Q: The target is a bacterial alkyl hydroperoxide reductase, with this sequence: MLNETLLRRTFRIAAVYNICWGAVMVLFPNLLFELFGLPPMNYPFVMSGLGMCIGLYGYGYWVVAGDLRRYPQLVILGFLGKTLGPIGWFWTVVTAGLPLRTMWTNVLNDFIWLPFFIAYFIWYRRQIHALSHAAQG

The starting minibinder is: SKKTFIKDLKMEAIAAILLVVFAILYALASLVFDAEDKAKANGNNPEDKKKVKEAKKKLKSKAKKTAKFAVKSYKKMQEILEEIEEALEAQ

This is the structural model for those sequences.
């Protein structure tokens, strides 16, 4: 069902995805708005900063894949980013006229990943429980 | 508007192409990582190292084919969207 191999594999792939996409956003900050069909941003430097942050999350996921038990806080941080990010994006859609079609970025970057992050937390809780029983025995 | 409809449709098509590409690359990367994990578990003997090299070569080949298919699909999507836009403007 849920296993170490699946989680390690997923975080390795998530790391590569975020590092590559982050790099694209750093180097080509207007690309995303062009794909959205929107005029260029007034301050594309802000989008490059977002790309850097996405890349840093990718590094964190690579670290998690290397030792699934040592850094659950990095997974919590990633989970919060993937939940709060779409909430903030949706708020912008509602209040500032950002087109709904831009939320496909949230599907690709956040929503398809969230089940795996939830699976990690279930798996991690089981690991703590197993270690507690082993210590007692 | 007609321009908004076209932009929405373009975004949906791009997302669909990327989801297919992601699924294919996820499966291929998983095979490589599985081969690497098995090699480590068996002490990295020459037979298992050969399997890792073969899996990586397959990944590279299939990834190139997937990228070419994605580019071709994107170009075809753009042609179709241009035809739809012209038809809507002719109304």
């Amino acid at each position: 069902m849920l296993n170490e191999t699946l989680l390690r594999r997923t975080f390795r792939i998530a790391a590569v995805y975020n590092i590559c996409w982050g790099a694209v956003m750093v180097l080509f900050p207007n690309l995303l708005f062009e794909l959205f069909g929107l005029p260029p941003m007034n301050y594309p430097f802000v989008m490059s900063g977002l790309g850097m942050c996405i890349g840093l999350y990718g590094y964190g996921y690579w670290v998690v894949a290397g030792d699934l038990r040592r850094y659950p806080q990095l997974v919590i941080l990633g989970f919060l980013g993937k939940t709060l990010g779409p909430i903030g994006w949706f708020w912008t859609v509602v209040t500032a006229g950002l087109p709904l079609r831009t939320m496909w970025t949230n599907v690709l970057n956040d929503f398809i990943w969230l089940p795996f992050f939830i699976a990690y937390f279930i798996w991690y809780r089981r690991q703590i429980h197993a270690l507690s029983h082993a210590a007692q025995g | 508007s007609k321009k908004t409809f076209i932009k929405d449709l373009k975004m949906e098509a791009i997302a669909a192409i990327l989801l297919v590409v992601f699924a294919i690359l996820y499966a291929l990367a998983s095979l490589v990582f599985d081969a690497e994990d098995k090699a480590k578990a068996n002490g990295n003997n020459p037979e298992d190292k050969k399997k890792v090299k073969e899996a990586k070569k397959k990944l590279k080949s299939k990834a190139k084919k997937t990228a070419k298919f994605a580019v071709k699909s994107y170009k075809k999507m753009q042609e179709i969207l241009e035809e739809i836009e012209e038809a809507l403007e002719a109304q």

All structures and binding effects discussed here are predicted by computation rather than measured in a laboratory.

How would Ala29Thr in the binder change the interaction with the target?

A: It is predicted to weaken it. Ala29, on the binder's first helix, rests against the target's Ile13, whereas the threonine variant has no reliably modelled binding position. A branched, polar side chain may fit poorly there, and threonine also favors a helix less than alanine does.

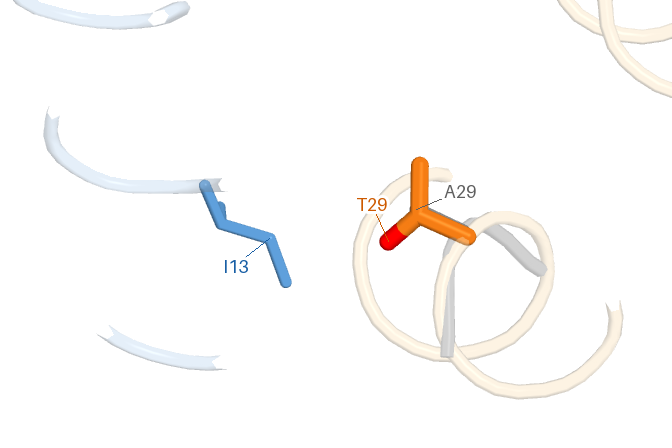
Ala29Thr beside the target's Ile13, with the old side chain in gray, the new one in orange and target residues in blue. Throughout, dashed lines are the polar contacts of just the one model drawn; the description keeps to bonds found in a majority of the models.

Q: Does Asp37Glu compromise binding relative to the parent sequence?

A: Yes, it is expected to. The binder's Asp37 forms salt bridges with the target's Arg8 and Arg12. Glutamate keeps the charge and adds a methylene group, yet the complex becomes uncertain, so charge alone seems insufficient.

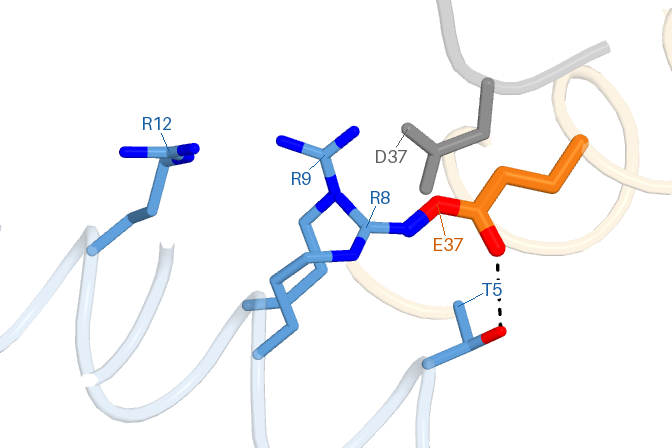
Asp37Glu with the target's Thr5, Arg8, Arg9 and Arg12.

Q: What does Ala15Gln+Phe22Asp do to the strength of the complex?

A: It weakens the modelled complex. The binder's Ala15 lies against the target's Trp104, and its Phe22 against Ile112 and Trp113. With both replaced, no dependable arrangement emerges. Polar groups would be costly to bury on these greasy surfaces, but either mutation could be responsible.

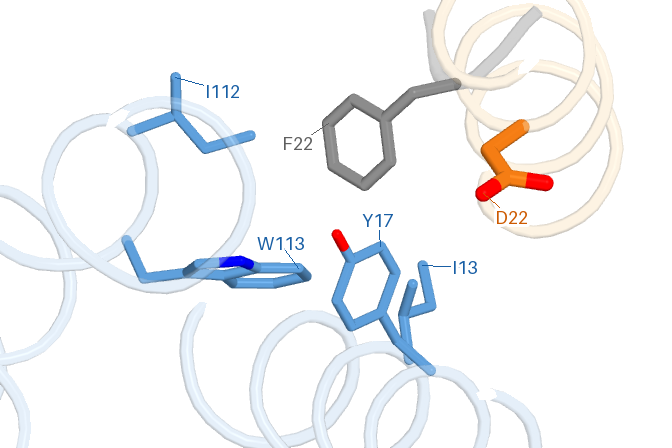
Phe22Asp, overlaid on the parent's pose, near the target's Ile13, Tyr17, Ile112 and Trp113.

Q: Does the Leu19Trp variant weaken or strengthen the binder's association with the target?

A: It weakens the predicted association. The binder's Leu19 nestles against the target's Leu108 and Ile112, while the tryptophan variant cannot be placed with confidence. A broad, rigid ring may not fit where leucine does.

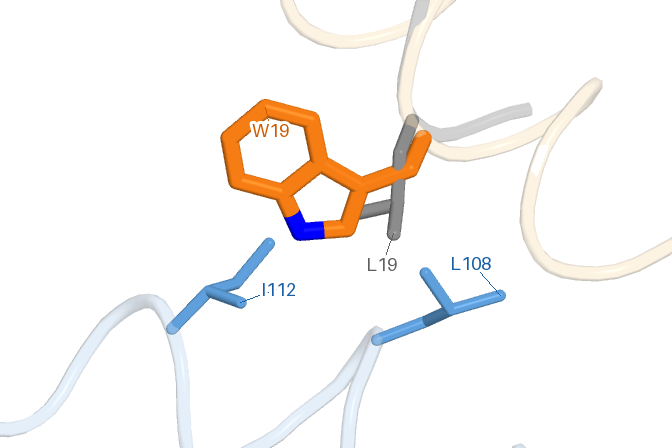
Leu19Trp beside the target's Leu108 and Ile112.

Q: Is binding impaired by Leu19Thr+Asp37Ser?

A: Yes, the prediction is that it's impaired. The binder gives up the leucine touching the target's Leu108 and Ile112 and the charge paired with Arg8 and Arg12, and its placement becomes unclear. Either loss could matter, and the parent sequence is still the starting design.

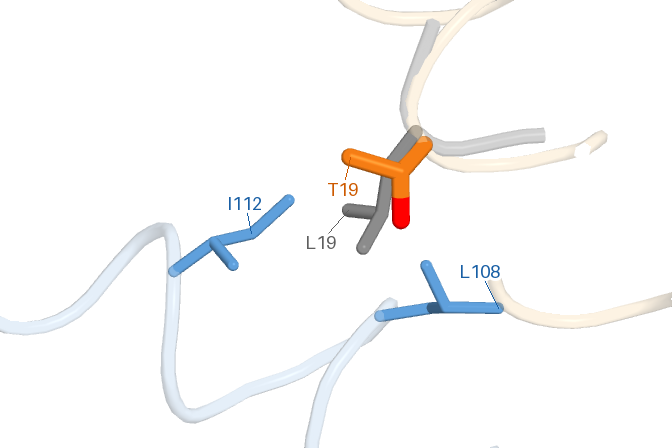
Leu19Thr, superimposed on the parent's pose, with the target's Leu108 and Ile112.

Q: How would Tyr26Trp change the interaction?

A: It would strengthen it, according to the prediction. The binder's Tyr26 hydrogen-bonds to the target's Thr10 and touches Ile13. Tryptophan loses that bond but stays against both residues and also reaches the target's Trp113 and Phe116. The wider nonpolar contact probably outweighs the lost bond. This variant becomes the parent sequence.

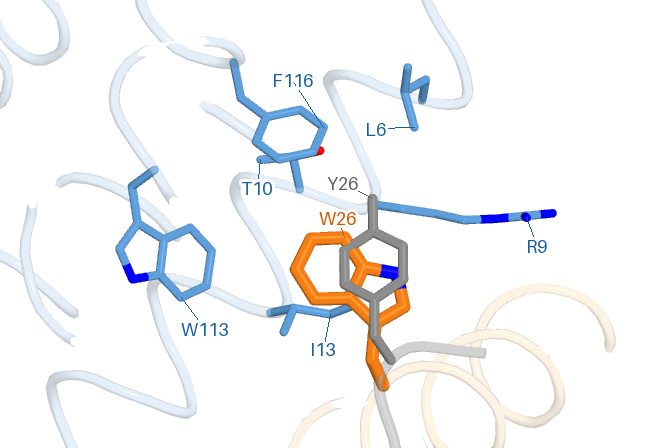
Tyr26Trp among the target's Leu6, Arg9, Thr10, Ile13, Trp113 and Phe116.

Q: Does Asp37Tyr compromise binding relative to this parent?

A: Yes, predicted binding drops sharply. In this parent the binder's Asp37 only grazes the target's Arg8, yet tyrosine leaves the whole complex in doubt. Negative charge may be useful near the target's arginines, but so faint a contact doesn't explain the size of the drop.

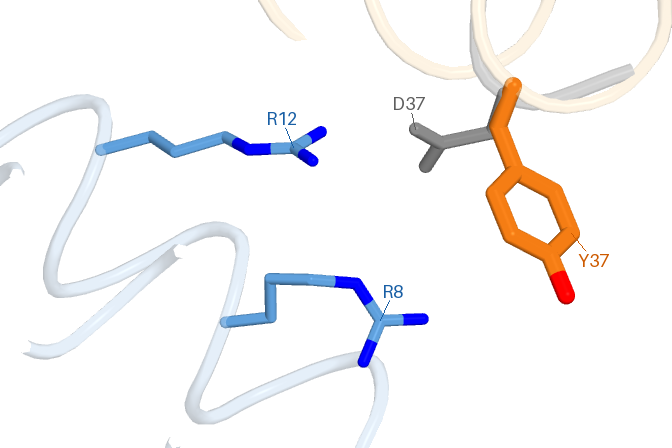
Asp37Tyr, overlaid on the parent's pose, near the target's Arg8 and Arg12.

Q: What does Asp8Ala+Trp26Tyr do to the strength of the complex?

A: It greatly weakens the computed complex. The binder loses the acid that pairs with the target's Arg101 and the tryptophan spanning Thr10, Ile13, Trp113 and Phe116, and no trustworthy binding mode remains. The starting design has a defined interface with Tyr26, so losing Asp8 probably adds to the harm.

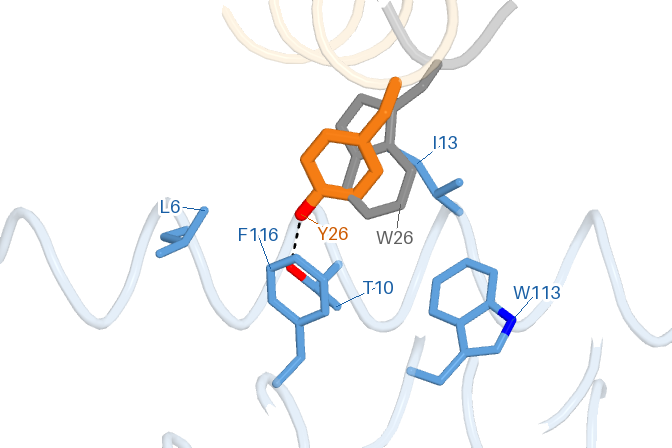
Trp26Tyr with the target's Leu6, Thr10, Ile13, Trp113 and Phe116.

Q: Does the Lys7Ala+Glu12Lys variant weaken or strengthen the association?

A: It is predicted to weaken it considerably. The binder's Lys7 hydrogen-bonds to the backbone of the target's loop residue Gly37 and lies against Arg101, despite their like charges. The binder's Glu12 touches the target's Trp104. The variant has no settled position. Alanine gives up reach, and the new lysine might be repelled by Arg101, but the effects can't be separated.

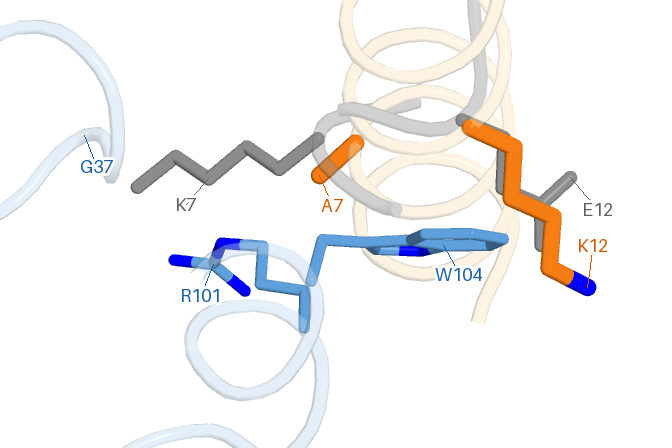
Lys7Ala+Glu12Lys, laid over the parent's pose, with the target's Gly37, Arg101 and Trp104.

Q: Is binding impaired by Lys7Leu+Asp8Phe?

A: Yes, severely, in the prediction. Neither new binder side chain can keep the old polar link, whether Lys7's hydrogen bond to the target's Gly37 or Asp8's salt bridge with Arg101. How the variant sits is unresolved, and this trial alone can't assign the blame.

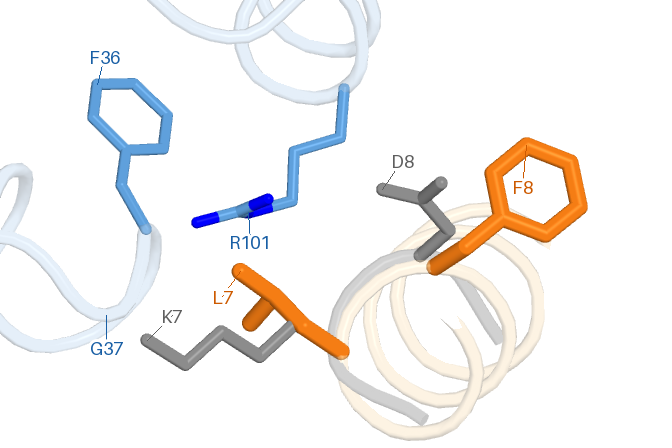
Lys7Leu+Asp8Phe, superimposed on the parent's pose, near the target's Phe36, Gly37 and Arg101.

Q: How would Asp8Glu change the interaction?

A: It would be expected to weaken it greatly. Glutamate could in principle preserve the binder's salt bridge with the target's Arg101, yet no convincing complex is modelled. Together with the alanine and phenylalanine variants, this suggests that position 8 needs aspartate's short reach as well as its charge.

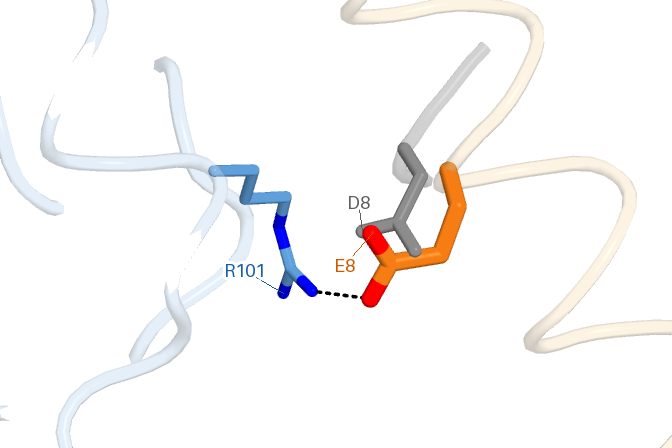
Asp8Glu beside the target's Arg101.

Q: Does Met11Leu+Trp26Tyr compromise binding relative to the parent sequence?

A: Yes, by a wide predicted margin. The binder's Met11 fits among the target's Phe36, Arg101 and Trp104, and its Trp26 extends to Trp113 and Phe116. The variant's placement is unreliable. Returning to Tyr26 undoes a gain, and branched leucine may also follow the target's surface less well than flexible methionine.

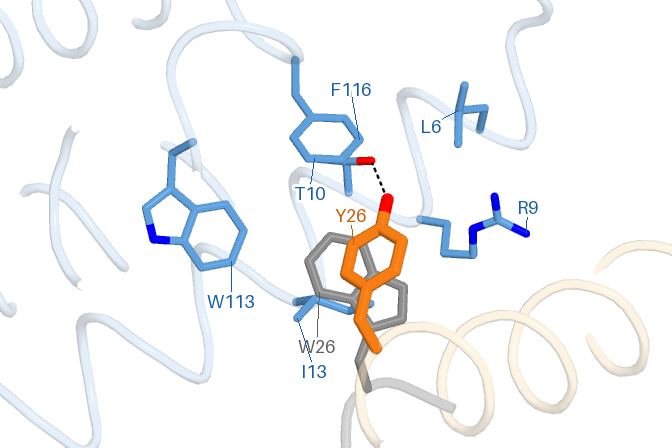
Trp26Tyr near the target's Leu6, Arg9, Thr10, Ile13, Trp113 and Phe116.

Q: What does Ser30Gln+Asp37Glu do to the strength of the complex?

A: It makes the modelled complex much weaker. The binder's Ser30 just brushes the target's Arg9 and Ile13, and its Asp37 is similarly marginal at Arg8. The variant finds no clear binding position, which these light contacts don't account for. Asp37Glu is unfavorable by itself in the starting design, so glutamine's role remains open.

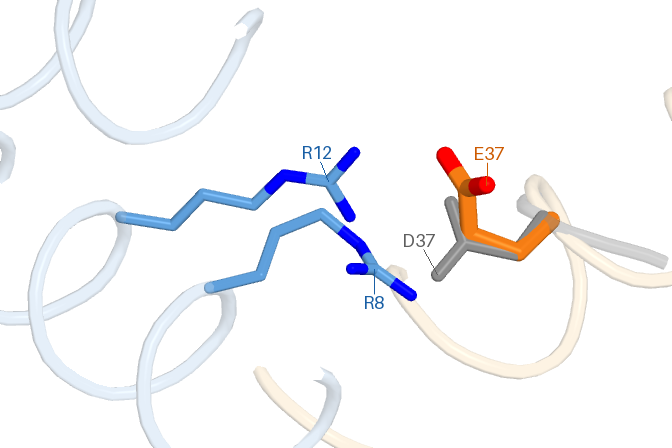
Asp37Glu, overlaid on the parent's pose, with the target's Arg8 and Arg12.

Q: Does the Lys7Arg+Phe22Tyr variant weaken or strengthen the association?

A: It weakens the predicted association markedly, leaving the geometry uncertain. Arginine retains the positive charge that the binder's Lys7 holds near the target's Gly37 and Arg101. Tyrosine adds a hydroxyl where the binder's Phe22 meets the target's Tyr17, Ile112 and Trp113. Repulsion or a buried polar group could be at fault, though neither mutation is tested alone.

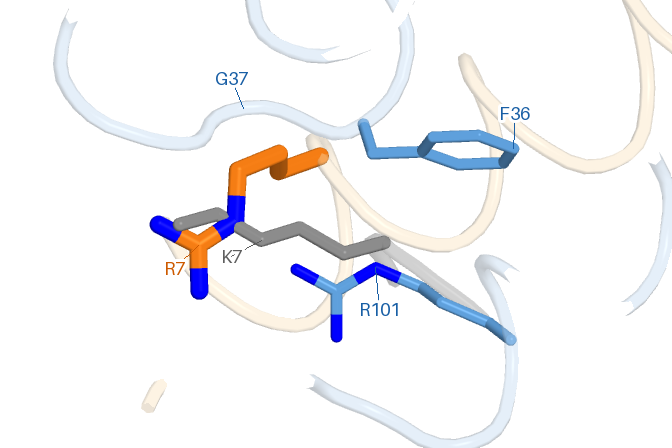
Lys7Arg near the target's Phe36, Gly37 and Arg101.

Q: Is binding impaired by Lys7Leu+Leu18Trp?

A: Not at all; it's predicted to be greatly enhanced. The binder's Leu7 gives up the hydrogen bond to the target's Gly37 but touches both Gly37 and Arg101, without lysine's like charge. Where the binder's Leu18 meets only the target's Leu108, Trp18 also lies against Tyr17 and Trp21 and hydrogen-bonds to Tyr17.

Less repulsion and broader aromatic contact may both help, but neither mutation can be credited separately. Leu7 is evidently tolerated here, which casts suspicion on Asp8Phe in the earlier pairing. Both mutations join Trp26 in the new parent sequence.

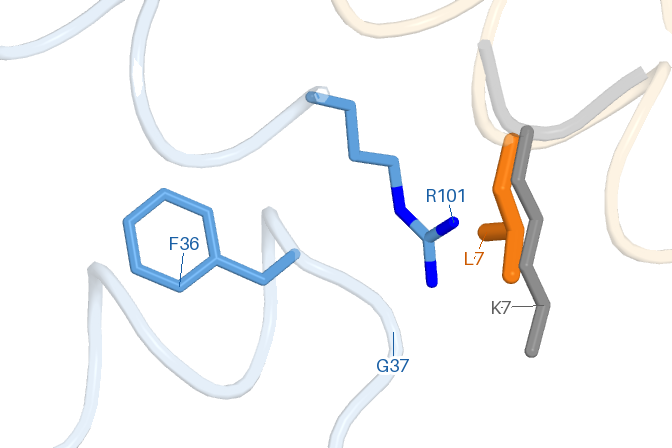
Lys7Leu beside the target's Phe36, Gly37 and Arg101.

Q: How would Phe22Gln change the interaction?

A: It would weaken it substantially in the model. The binder's Phe22 sits firmly against the target's Tyr17, Ile112 and Trp113, whereas glutamine only skims Tyr17, Leu108 and Ile112. Elsewhere, the binder's Leu7 loses contact with the target's Gly37, and its Trp26 with Thr10. The nonpolar ring seems to help seat the whole helix, consistent with the poor showing of the variants carrying aspartate or tyrosine here.

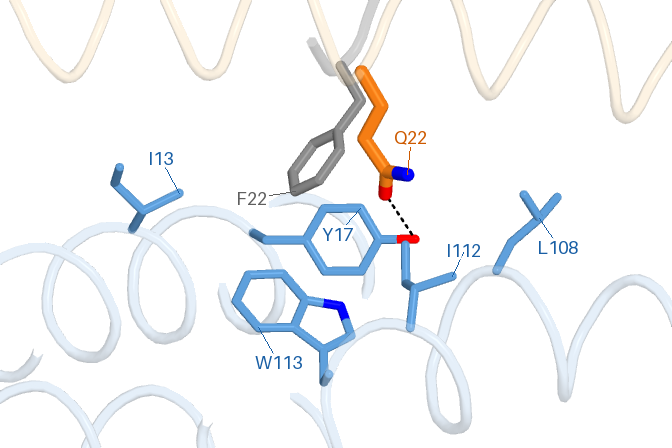
Phe22Gln among the target's Ile13, Tyr17, Leu108, Ile112 and Trp113.

Q: Does Ser30Trp compromise binding relative to the parent sequence?

A: No, it's a predicted improvement, and it is kept. The binder's Ser30 hardly reaches the target's Arg9 and Ile13, while tryptophan rests against both and against Leu6. The binder's Phe22 also gains contact with Ile13, although its Asp37 loses a salt bridge that this parent makes with the target's Arg12. Covering more nonpolar surface probably outweighs that loss.

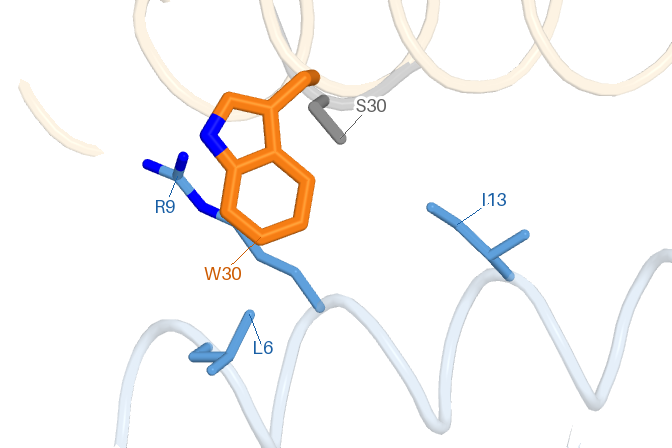
Ser30Trp with the target's Leu6, Arg9 and Ile13.

Q: Which design comes out best overall?

A: The one carrying Lys7Leu+Leu18Trp+Tyr26Trp+Ser30Trp. It is predicted to bind far better than the starting design, with a confidently modelled interface.

Its sequence is: SKKTFILDLKMEAIAAIWLVVFAILWALAWLVFDAEDKAKANGNNPEDKKKVKEAKKKLKSKAKKTAKFAVKSYKKMQEILEEIEEALEAQ

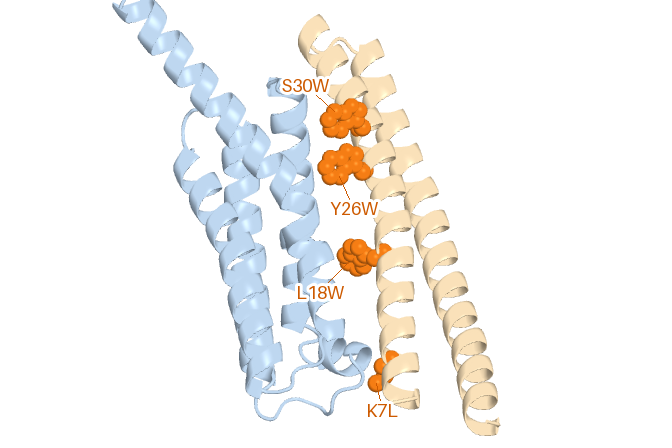
The final complex, with the target in pale blue, the binder in pale orange and side chains that differ from the start as orange spheres.

Q: What does this target want from a binder?

A: The predictions favor a long helix with large aromatic side chains along the middle of its binding face. The binder's Trp18 meets the target's Tyr17, Trp21 and Leu108, and its Phe22 meets Ile13, Tyr17, Ile112 and Trp113. Its Trp26 covers Thr10, Ile13, Trp113 and Phe116, and its Trp30 covers Leu6, Arg9 and Ile13. The binder's Phe33, never varied, continues that face along Arg9, Arg12 and Ile13.

Between the rings, smaller nonpolar binder residues are favored: Met11 and Ala15 against the target's Trp104, Leu19 against Leu108, and Ala29 against Ile13. Aspartates suit both ends, with the binder's Asp8 pairing with the target's Arg101, and its Asp34 and Asp37 with Arg9. Uncharged leucine is favored at binder position 7, at least alongside Trp18.

The predictions argue against polar side chains at binder position 22, tryptophan at 19 and threonine at 29, and against replacing Asp8 or Asp37, even with glutamate. Most of those variants lack a reliable structure, so the reasons are tentative. Added bulk appears to pay where it reaches uncovered nonpolar target surface, and may cost where a smaller residue already fits.